Designing an antibody Fv against the UPF0178 protein skT53_11550

The antibody covers a patch of the Effusibacillus UPF0178 protein skT53_11550 made of helix, strand and loop, where arginines and acidic residues lie among aromatic side chains. All structures and binding outcomes here come from computation, not experiment.

Target sequence: MYIITIWVDADGCPRRVVETAKRLAAENQVRCWTVSNFHHQIEGEFHITVDDTSQSADLYILNRCQLGDLVITQDIGLAALVLGKKCRALGIYGQEYREDTIDLILEMREGAAKHRRAGGRTKGPKRRTEADDAAFETALDHILKNG

Starting antibody: VH: EVQLQESGPSLVKPSQTLSLTCSVTGDSISFKEYSWIRKFPGNKLEYMGYIFGDRVTAYHPSLKSRISITRDTSKNQYYLQLNSVTTEDTATYYCASKQLKVWGAGTTVTVSS VL: DIVLTQSPATLSVTPGDSVSLSCRASQSVLRILHWYQQKSHESPRLLIKYVSQRMSGIPSRFSGSGSGTDFTLSINSVETEDFGMYFCQQDYNPFWTFGGGTKLEIK

In silico complex, binder last:
């Protein structure tokens, strides 16, 4: 089944990820929406900025995505919800989220948050590299060409 | 099952404001996009605009100065206001879900003295 | 604005005939093109979404094809309940536009 629409959760995505998503979508004749909670200057054909008073980019994407769509996000919570709607979800490092493992990933993130609230520390993210960009591009290209 | 029903006056005088209500059953309108569409005599369809949330709206450029789309989530209703109507606003008015592409039954409004 | 041009404006046929309805877009809408049927005194009913995906309850005699700017709705062996208006609609950008319609009528 072809990807119908790519939804990019732009608030959590590096600029290079957003640019790569738009480029590969255009090359494969797939519609690409970028959605954000804030007024950002995002170049491209289609962008939605949601109102920050009662709604969020996550809820906009969740309400619009459907079977055959791909959601690009760093937000594991959104990924879990869109997988439940039979959408696909791709992370910024090229990892495709899976319904069978997503709950464990969510539990690990809640444990880290509890640790920080108790005054502890958790390992911060590593700086993004060119290899990370290449892995994302390779994964997305594969999805768009093979379904 | 989602159902939409339009209500409001069937006759409006020129220069007055047309006010219509769309009542939605079978789904919450929170976090959903809803539209108003009209069909003129002669079967031409015109997309009037949509609303998402309370403040994210888009309107047809020719209507932008006279149209307002609002909602009330506690009543699960959407509203259309069209100011300063003329006989050219005579049409059948529909509300519709953008996602589901389900339309209401429509309400015919005649603008006449 | 993305203009959708439907042709022909009217098709007069006998039940059992097969027909094709054309919708041409002024610019590419990819495959984000939908077809509605509207019978007299009824609201539009979605028949086919995304060019070729029949909605639940729509008979298999309805089919759609095309991409980009050229789209076709086909009805194989027209039945009496099929007479009415047919509209194409683009959902490629957030502001919908509609074709002018094709009237399918009995000969």
């Amino acid at each position: 089944m072809y990807i119908i629409t790519i939804w990019v959760d732009a608030d959590g995505c590096p600029r290079r990820v957003v640019e790569t998503a738009k480029r590969l979508a255009a090359e494969n004749q797939v519609r690409c929406w970028t959605v954000s909670n804030f007024h950002h200057q995002i170049e491209g054909e289609f962008h939605i900025t949601v109102d920050d008073t009662s709604q969020s980019a996550d809820l906009y994407i969740l309400n619009r995505c459907q079977l055959g769509d791909l959601v690009i996000t760093q937000d594991i919570g959104l990924a879990a919800l869109v997988l439940g709607k039979k959408c696909r979800a791709l992370g910024i490092y090229g990892q495709e989220y899976r319904e069978d493992t997503i709950d464990l990933i969510l539990e690990m993130r809640e444990g880290a948050a509890k640790h920080r609230r108790a005054g502890g520390r958790t390992k911060g993210p590593k700086r993004r590299t060119e290899a990370d960009d290449a892995a994302f591009e390779t994964a997305l290209d594969h999805i768009l060409k093979n379904g | 099952e989602v159902q939409l029903q339009e209500s409001g006056p069937s006759l409006v005088k020129p220069s007055q404001t047309l006010s219509l209500t769309c009542s939605v059953t079978g789904d919450s309108i929170s976090f959903k996009e809803y539209s108003w569409i009209r069909k003129f005599p002669g079967n031409k369809l015109e997309y009037m605009g949509y609303i998402f949330g309370d403040r994210v709206t888009a309107y047809h450029p020719s209507l932008k100065s006279r149209i307002s789309i609002t909602r009330d989530t506690s009543k699960n209703q959407y509203y259309l206001q069209l100011n300063s109507v003329t006989t050219e606003d005579t049409a059948t008015y529909y509300c519709a879900s953008k996602q589901l592409k389900v339309w209401g039954a429509g309400t015919t409004v005649t603008v006449s003295s | 604005d993305i203009v959708l041009t439907q042709s022909p404006a009217t098709l007069s046929v006998t039940p059992g005939d097969s027909v094709s309805l054309s919708c041409r877009a002024s610019q590419s809408v990819l495959r984000i093109l939908h077809w509605y049927q509207q019978k007299s005194h009824e609201s539009p009913r979605l028949l086919i979404k995304y060019v070729s995906q029949r909605m639940s309850g729509i008979p298999s005699r309805f089919s759609g094809s095309g991409s980009g700017t050229d789209f076709t709705l086909s009805i194989n062996s027209v039945e009496t309940e099929d007479f009415g208006m047919y509209f194409c609609q683009q959902d490629y950008n957030p502001f919908w536009t509609f074709g002018g319609g094709t009237k399918l009528e009995i000969k």

Residues are numbered sequentially along each chain, not by an antibody convention. At the start, the heavy chain meets the target's helical Leu59, Tyr60, Asn63 and Arg64, while the light chain covers the target's strand residues Arg31 and Trp33 and nearby loops. Each candidate is made from, and compared with, the best design so far, called the incumbent.

1. What is the net effect on binding of heavy E33W + light D91N? A large predicted loss. Heavy Glu33 forms a salt bridge with target Arg64 and a hydrogen bond with target Tyr60, while light Asp91 has a backbone hydrogen bond with target Arg31. The candidate cannot be placed reliably on the target. Trading a charge partner for a bulky ring is a plausible cause, though either mutation could contribute.

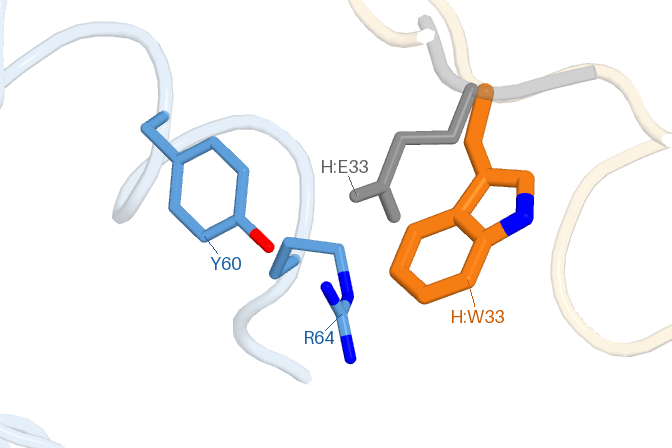
Heavy E33W is laid onto the earlier pose beside target Tyr60 and Arg64, with the old side chain gray, the new one orange and target residues blue. Throughout, dashed lines are the polar contacts of just the one model drawn; only those that persist from model to model count as bonds in the text.

2. How would light Y92N change the interaction? It is predicted to weaken it greatly. Light Tyr92, in CDR-L3, rests against target Phe46 and shares a backbone hydrogen bond with target Arg31. With asparagine, no dependable binding arrangement emerges. Since asparagine can still form backbone bonds, the likely loss is the aromatic ring against Phe46.

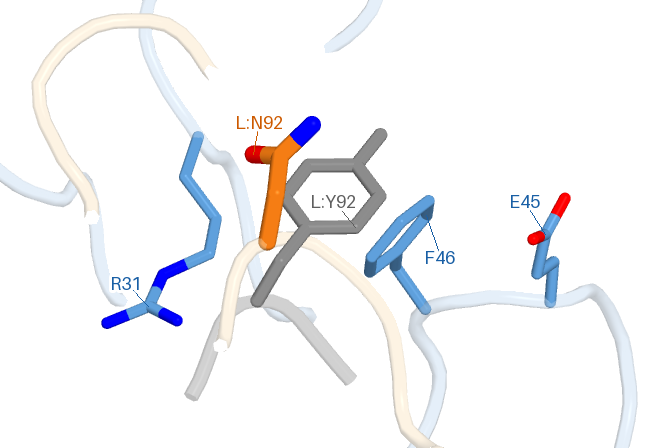
Light Y92N is shown with target Arg31, Glu45 and Phe46.

3. Is heavy F52W + light I32D predicted to bind more strongly? No, it appears to bind far more weakly. Heavy Phe52 lies against target Gln55 and Tyr60, and light Ile32 against target Arg31. The candidate's position is too uncertain to show new contacts. Tryptophan may be too large, and aspartate, despite complementing arginine's charge, may sacrifice useful nonpolar contact.

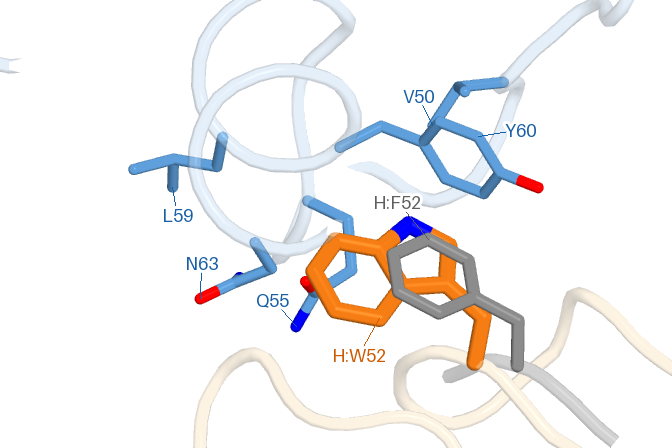
Heavy F52W is shown with target Val50, Gln55, Leu59, Tyr60 and Asn63.

4. What does heavy D54Y + light Y92R do to binding overall? It brings a large computed loss. Heavy Asp54 only grazes target Ser54, whereas light Tyr92 meets target Phe46. The candidate has no trustworthy placement. Arginine removes the ring and could bring positive charge near target Arg31, although the heavy mutation may also hurt.

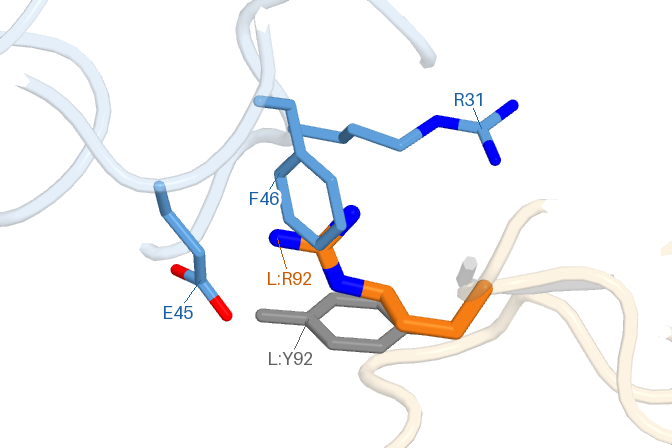
Light Y92R is laid onto the earlier pose beside target Arg31, Glu45 and Phe46.

5. How would heavy F52N + light Y50F affect the interaction? It is expected to weaken it sharply. The first mutation removes the ring touching target Gln55 and Tyr60. The second takes the hydroxyl from light Tyr50, which touches target Ile4 and hydrogen-bonds to target Gln66. No clear bound structure results, and either subtraction could be responsible.

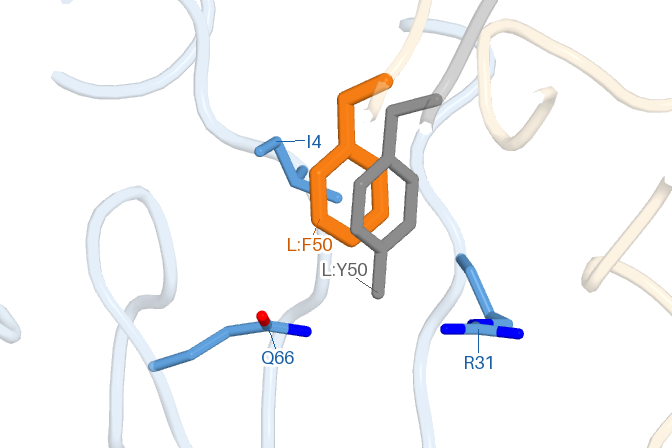
Light Y50F is shown with target Ile4, Arg31 and Gln66.

6. Does heavy E33I + light Y92S bind more strongly? No, predicted binding is far weaker, and the candidate's orientation is unresolved. Isoleucine cannot reproduce the polar bonds of heavy Glu33 with target Tyr60 and Arg64, and serine offers little surface to target Phe46. Both losses probably matter, but their shares cannot be separated.

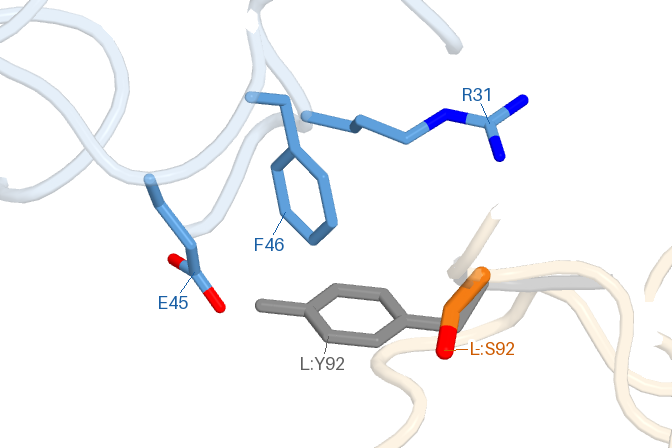
Light Y92S is laid onto the earlier pose beside target Arg31, Glu45 and Phe46.

7. What is the net effect of light L30Y? A gain in predicted binding. Light Leu30, in CDR-L1, lies along target Gln29, Val30 and Arg31, where a loop runs into a strand. Tyrosine touches the same residues, so no new partner explains the gain; its broad ring may simply cover this stretch better. This candidate becomes the incumbent.

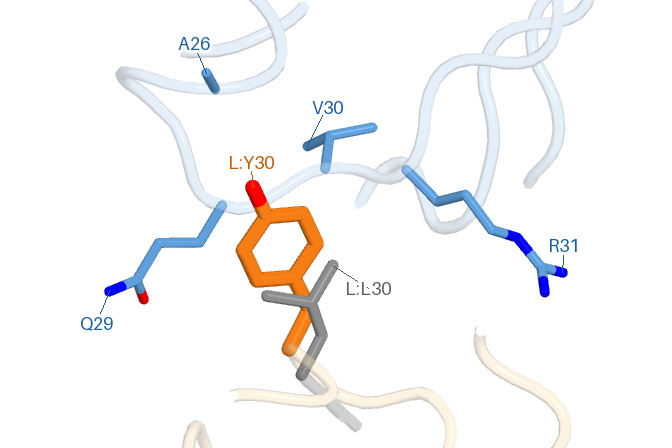
Light L30Y is shown with target Ala26, Gln29, Val30 and Arg31.

8. How would heavy G53I + heavy D54E alter the interaction? It would weaken it greatly, by prediction. In the incumbent's CDR-H2, Gly53 skims target Asp52, and heavy Asp54 sits close to that same negative charge. The candidate finds no convincing position. Isoleucine could crowd the loop or restrict its backbone, while glutamate keeps the potential repulsion.

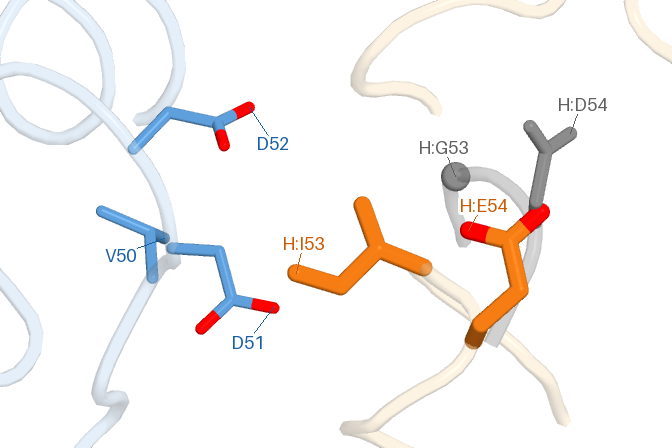
Heavy G53I + heavy D54E is shown with target Val50, Asp51 and Asp52.

9. Is heavy D54E alone predicted to bind more strongly? No, it appears far weaker, again without a reliable bound structure. Lengthening the acid may bring its charge closer to target Asp52 or disturb the antibody loop. This mutation is enough for a large loss, so the previous candidate says little about heavy Gly53 itself.

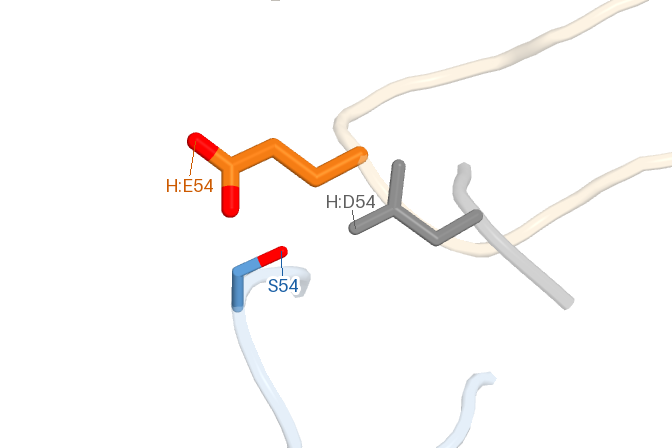
Heavy D54E is shown with target Ser54.

10. What is the overall effect of heavy F31W + heavy F52P? A loss in modelled binding. Heavy Phe31 touches target Gln55 and Leu59; tryptophan keeps the first, loses the second and adds a backbone hydrogen bond with target Arg64. Heavy Pro52 gives up phenylalanine's contacts with target Gln55 and Tyr60. The salt bridge from heavy Glu33 to target Arg64 also disappears, suggesting that the disturbance spreads beyond the mutated sites.

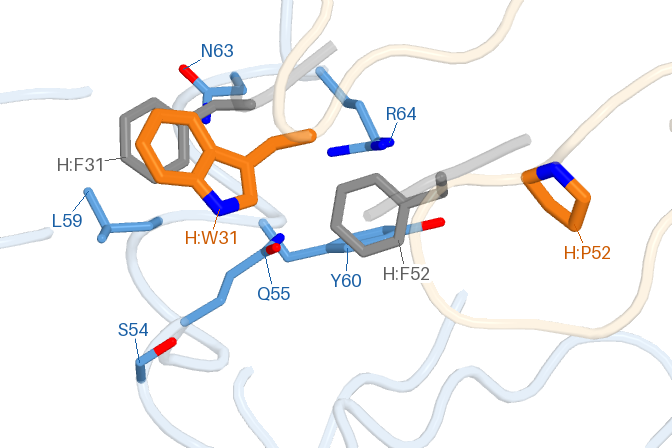
Heavy F31W + heavy F52P is shown with target Ser54, Gln55, Leu59, Tyr60, Asn63 and Arg64.

11. How would heavy E33Q change the interaction? It is predicted to weaken it severely, leaving the complex ill-defined. Glutamine is about the size of glutamate and could still hydrogen-bond to target Tyr60, but it cannot form a salt bridge with target Arg64. This single mutation points to the charge as the key property, consistent with the earlier tryptophan and isoleucine candidates.

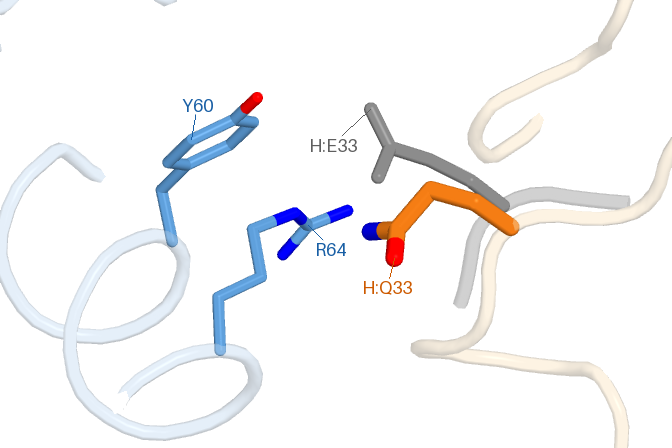
Heavy E33Q is laid onto the earlier pose beside target Tyr60 and Arg64.

12. Is heavy K98N + light P94L predicted to bind more strongly? Yes, it appears to. Light Pro94 touches target Trp33, and leucine keeps that contact while reaching target Ile48. Heavy Val56 also gains contact with target Val50. Fuller coverage of these nonpolar strand residues may explain the gain. Neither lysine nor asparagine at heavy 98 holds a lasting target contact, but an indirect contribution remains possible. Both mutations join light L30Y in the incumbent.

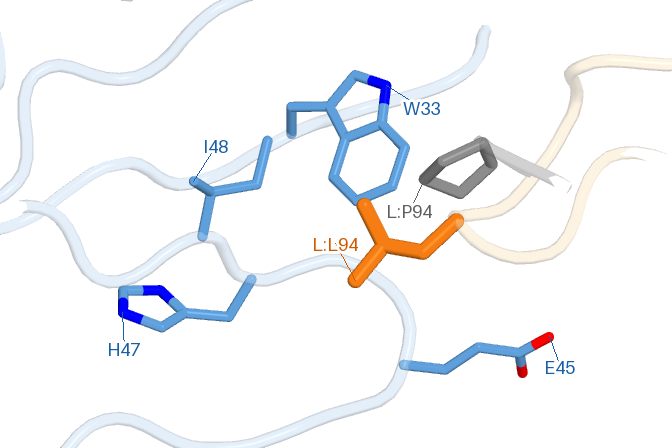
Light P94L is shown with target Trp33, Glu45, His47 and Ile48.

13. What net effect does heavy A58V have on binding? Essentially none is predicted. Neither alanine nor valine at this CDR-H2 position consistently reaches the target, so the added nonpolar bulk presumably has nothing to engage. The incumbent keeps alanine.

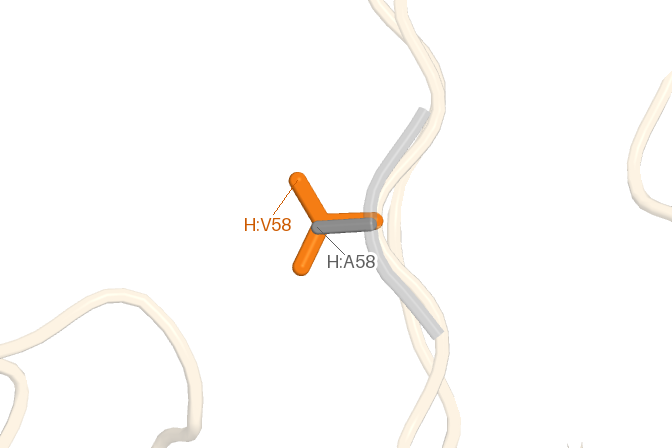
Heavy A58V is shown with no target residue close enough to draw.

14. How would light I32A + light Y50W affect the interaction? It is computed to weaken it greatly. Light Ala32 only brushes target Arg31, against which isoleucine rests. Light Trp50 retains the contact with target Ile4 and a hydrogen bond to target Gln66, and light Asp91 gains a salt bridge with target Arg31. Lost packing at light 32 may outweigh that bridge, although a cost from the larger ring cannot be excluded.

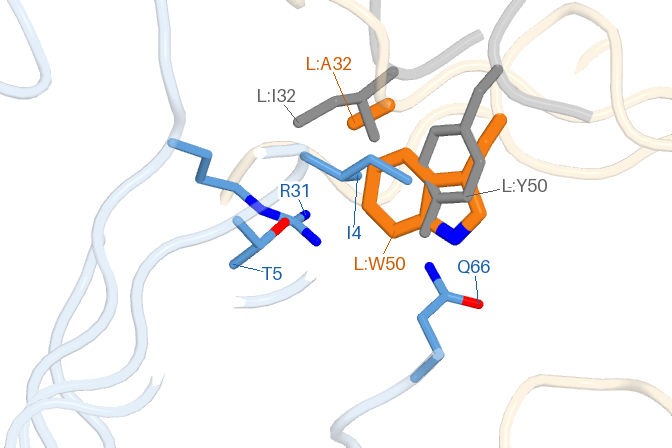
Light I32A + light Y50W is shown with target Ile4, Thr5, Arg31 and Gln66.

15. Is heavy F31N + light W96Y expected to bind more strongly? No, it appears comparable. Heavy Phe31 leans on target Leu59, whereas asparagine scarcely reaches target Leu59 and Asn63. Light Trp96 has no persistent target contact, but tyrosine hydrogen-bonds to target Arg64, and heavy Asn98 gains a hydrogen bond to the backbone of target Asn63. The new bonds may offset the lost packing. Neither mutation is kept.

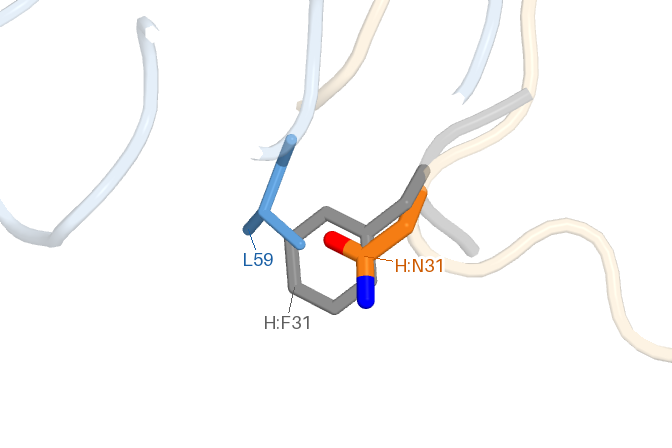
Heavy F31N is shown with target Leu59.

16. What is the net result of heavy F52I + light L94I? A large loss in predicted binding. Heavy Phe52 meets target Tyr60, and light Leu94 meets target Trp33 and Ile48; the candidate cannot be positioned well enough to compare. Both replacements are nonpolar, so shape probably matters at one site or both: isoleucine has no ring and branches closer to the backbone than leucine.

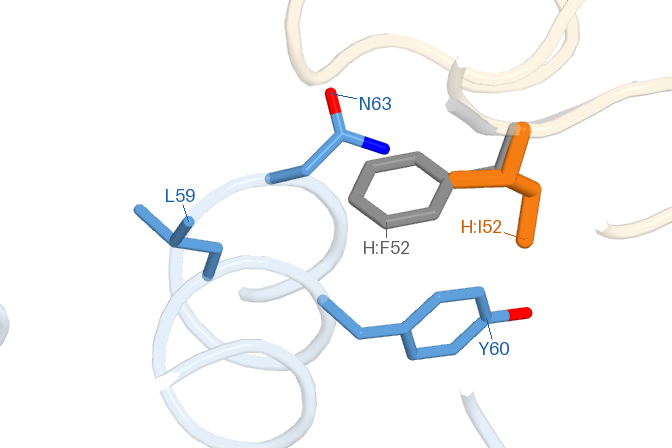
Heavy F52I is laid onto the earlier pose beside target Leu59, Tyr60 and Asn63.

17. How would light R54S change the interaction? By prediction, it would leave it about the same. This CDR-L2 position makes no sustained target contact as arginine or serine, which probably explains why removing a charge matters so little. The incumbent stands.

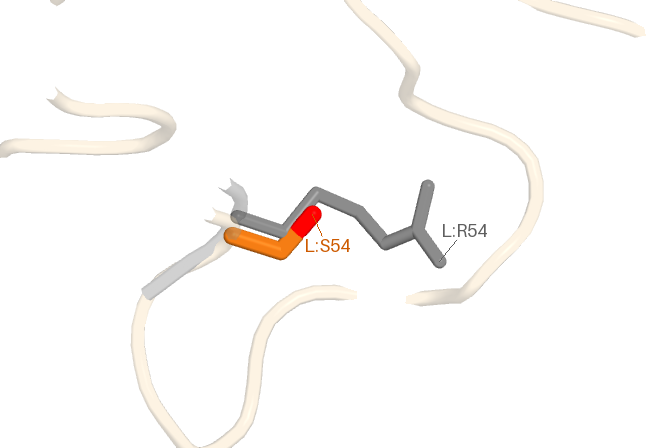
Light R54S is shown with no target residue close enough to draw.

The best design is candidate 12, which carries heavy K98N + light L30Y + light P94L. Its modelled interface is well defined, and it is predicted to bind far better than the starting antibody.

Final antibody: VH: EVQLQESGPSLVKPSQTLSLTCSVTGDSISFKEYSWIRKFPGNKLEYMGYIFGDRVTAYHPSLKSRISITRDTSKNQYYLQLNSVTTEDTATYYCASNQLKVWGAGTTVTVSS VL: DIVLTQSPATLSVTPGDSVSLSCRASQSVYRILHWYQQKSHESPRLLIKYVSQRMSGIPSRFSGSGSGTDFTLSINSVETEDFGMYFCQQDYNLFWTFGGGTKLEIK

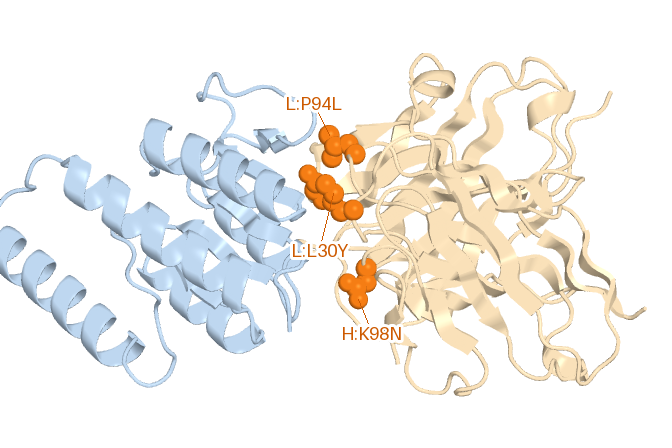
The whole final complex is shown with the target pale blue, the antibody pale orange and the side chains that differ from the start as orange spheres.

Against the target's helix, the predictions favor a negative charge at heavy 33, where glutamate pairs with target Arg64. They also favor keeping heavy Phe52 against target Tyr60, although every replacement there comes with a second mutation. Heavy Phe31 covers target Leu59 but appears more negotiable when hydrogen bonds are gained elsewhere.

Across the strands and loops, the predictions favor aromatic and nonpolar coverage: light Tyr30 along target Gln29 to Arg31, light Tyr92 against target Phe46, and light Leu94 against target Trp33 and Ile48. Single mutations support both tyrosines, while the leucine's gain is seen only together with heavy Asn98. Paired mutations also argue, less directly, for retaining light Ile32 against target Arg31 and light Tyr50 beside target Ile4 and Gln66.

The predictions disfavor neutralizing heavy Glu33, removing the ring at light 92, and lengthening heavy Asp54 to glutamate near target Asp52. Even conservative swaps can be costly at this interface, and an added salt bridge or hydrogen bond does not guarantee better computed binding. The favored designs extend their packing while keeping the existing charge pair with target Arg64.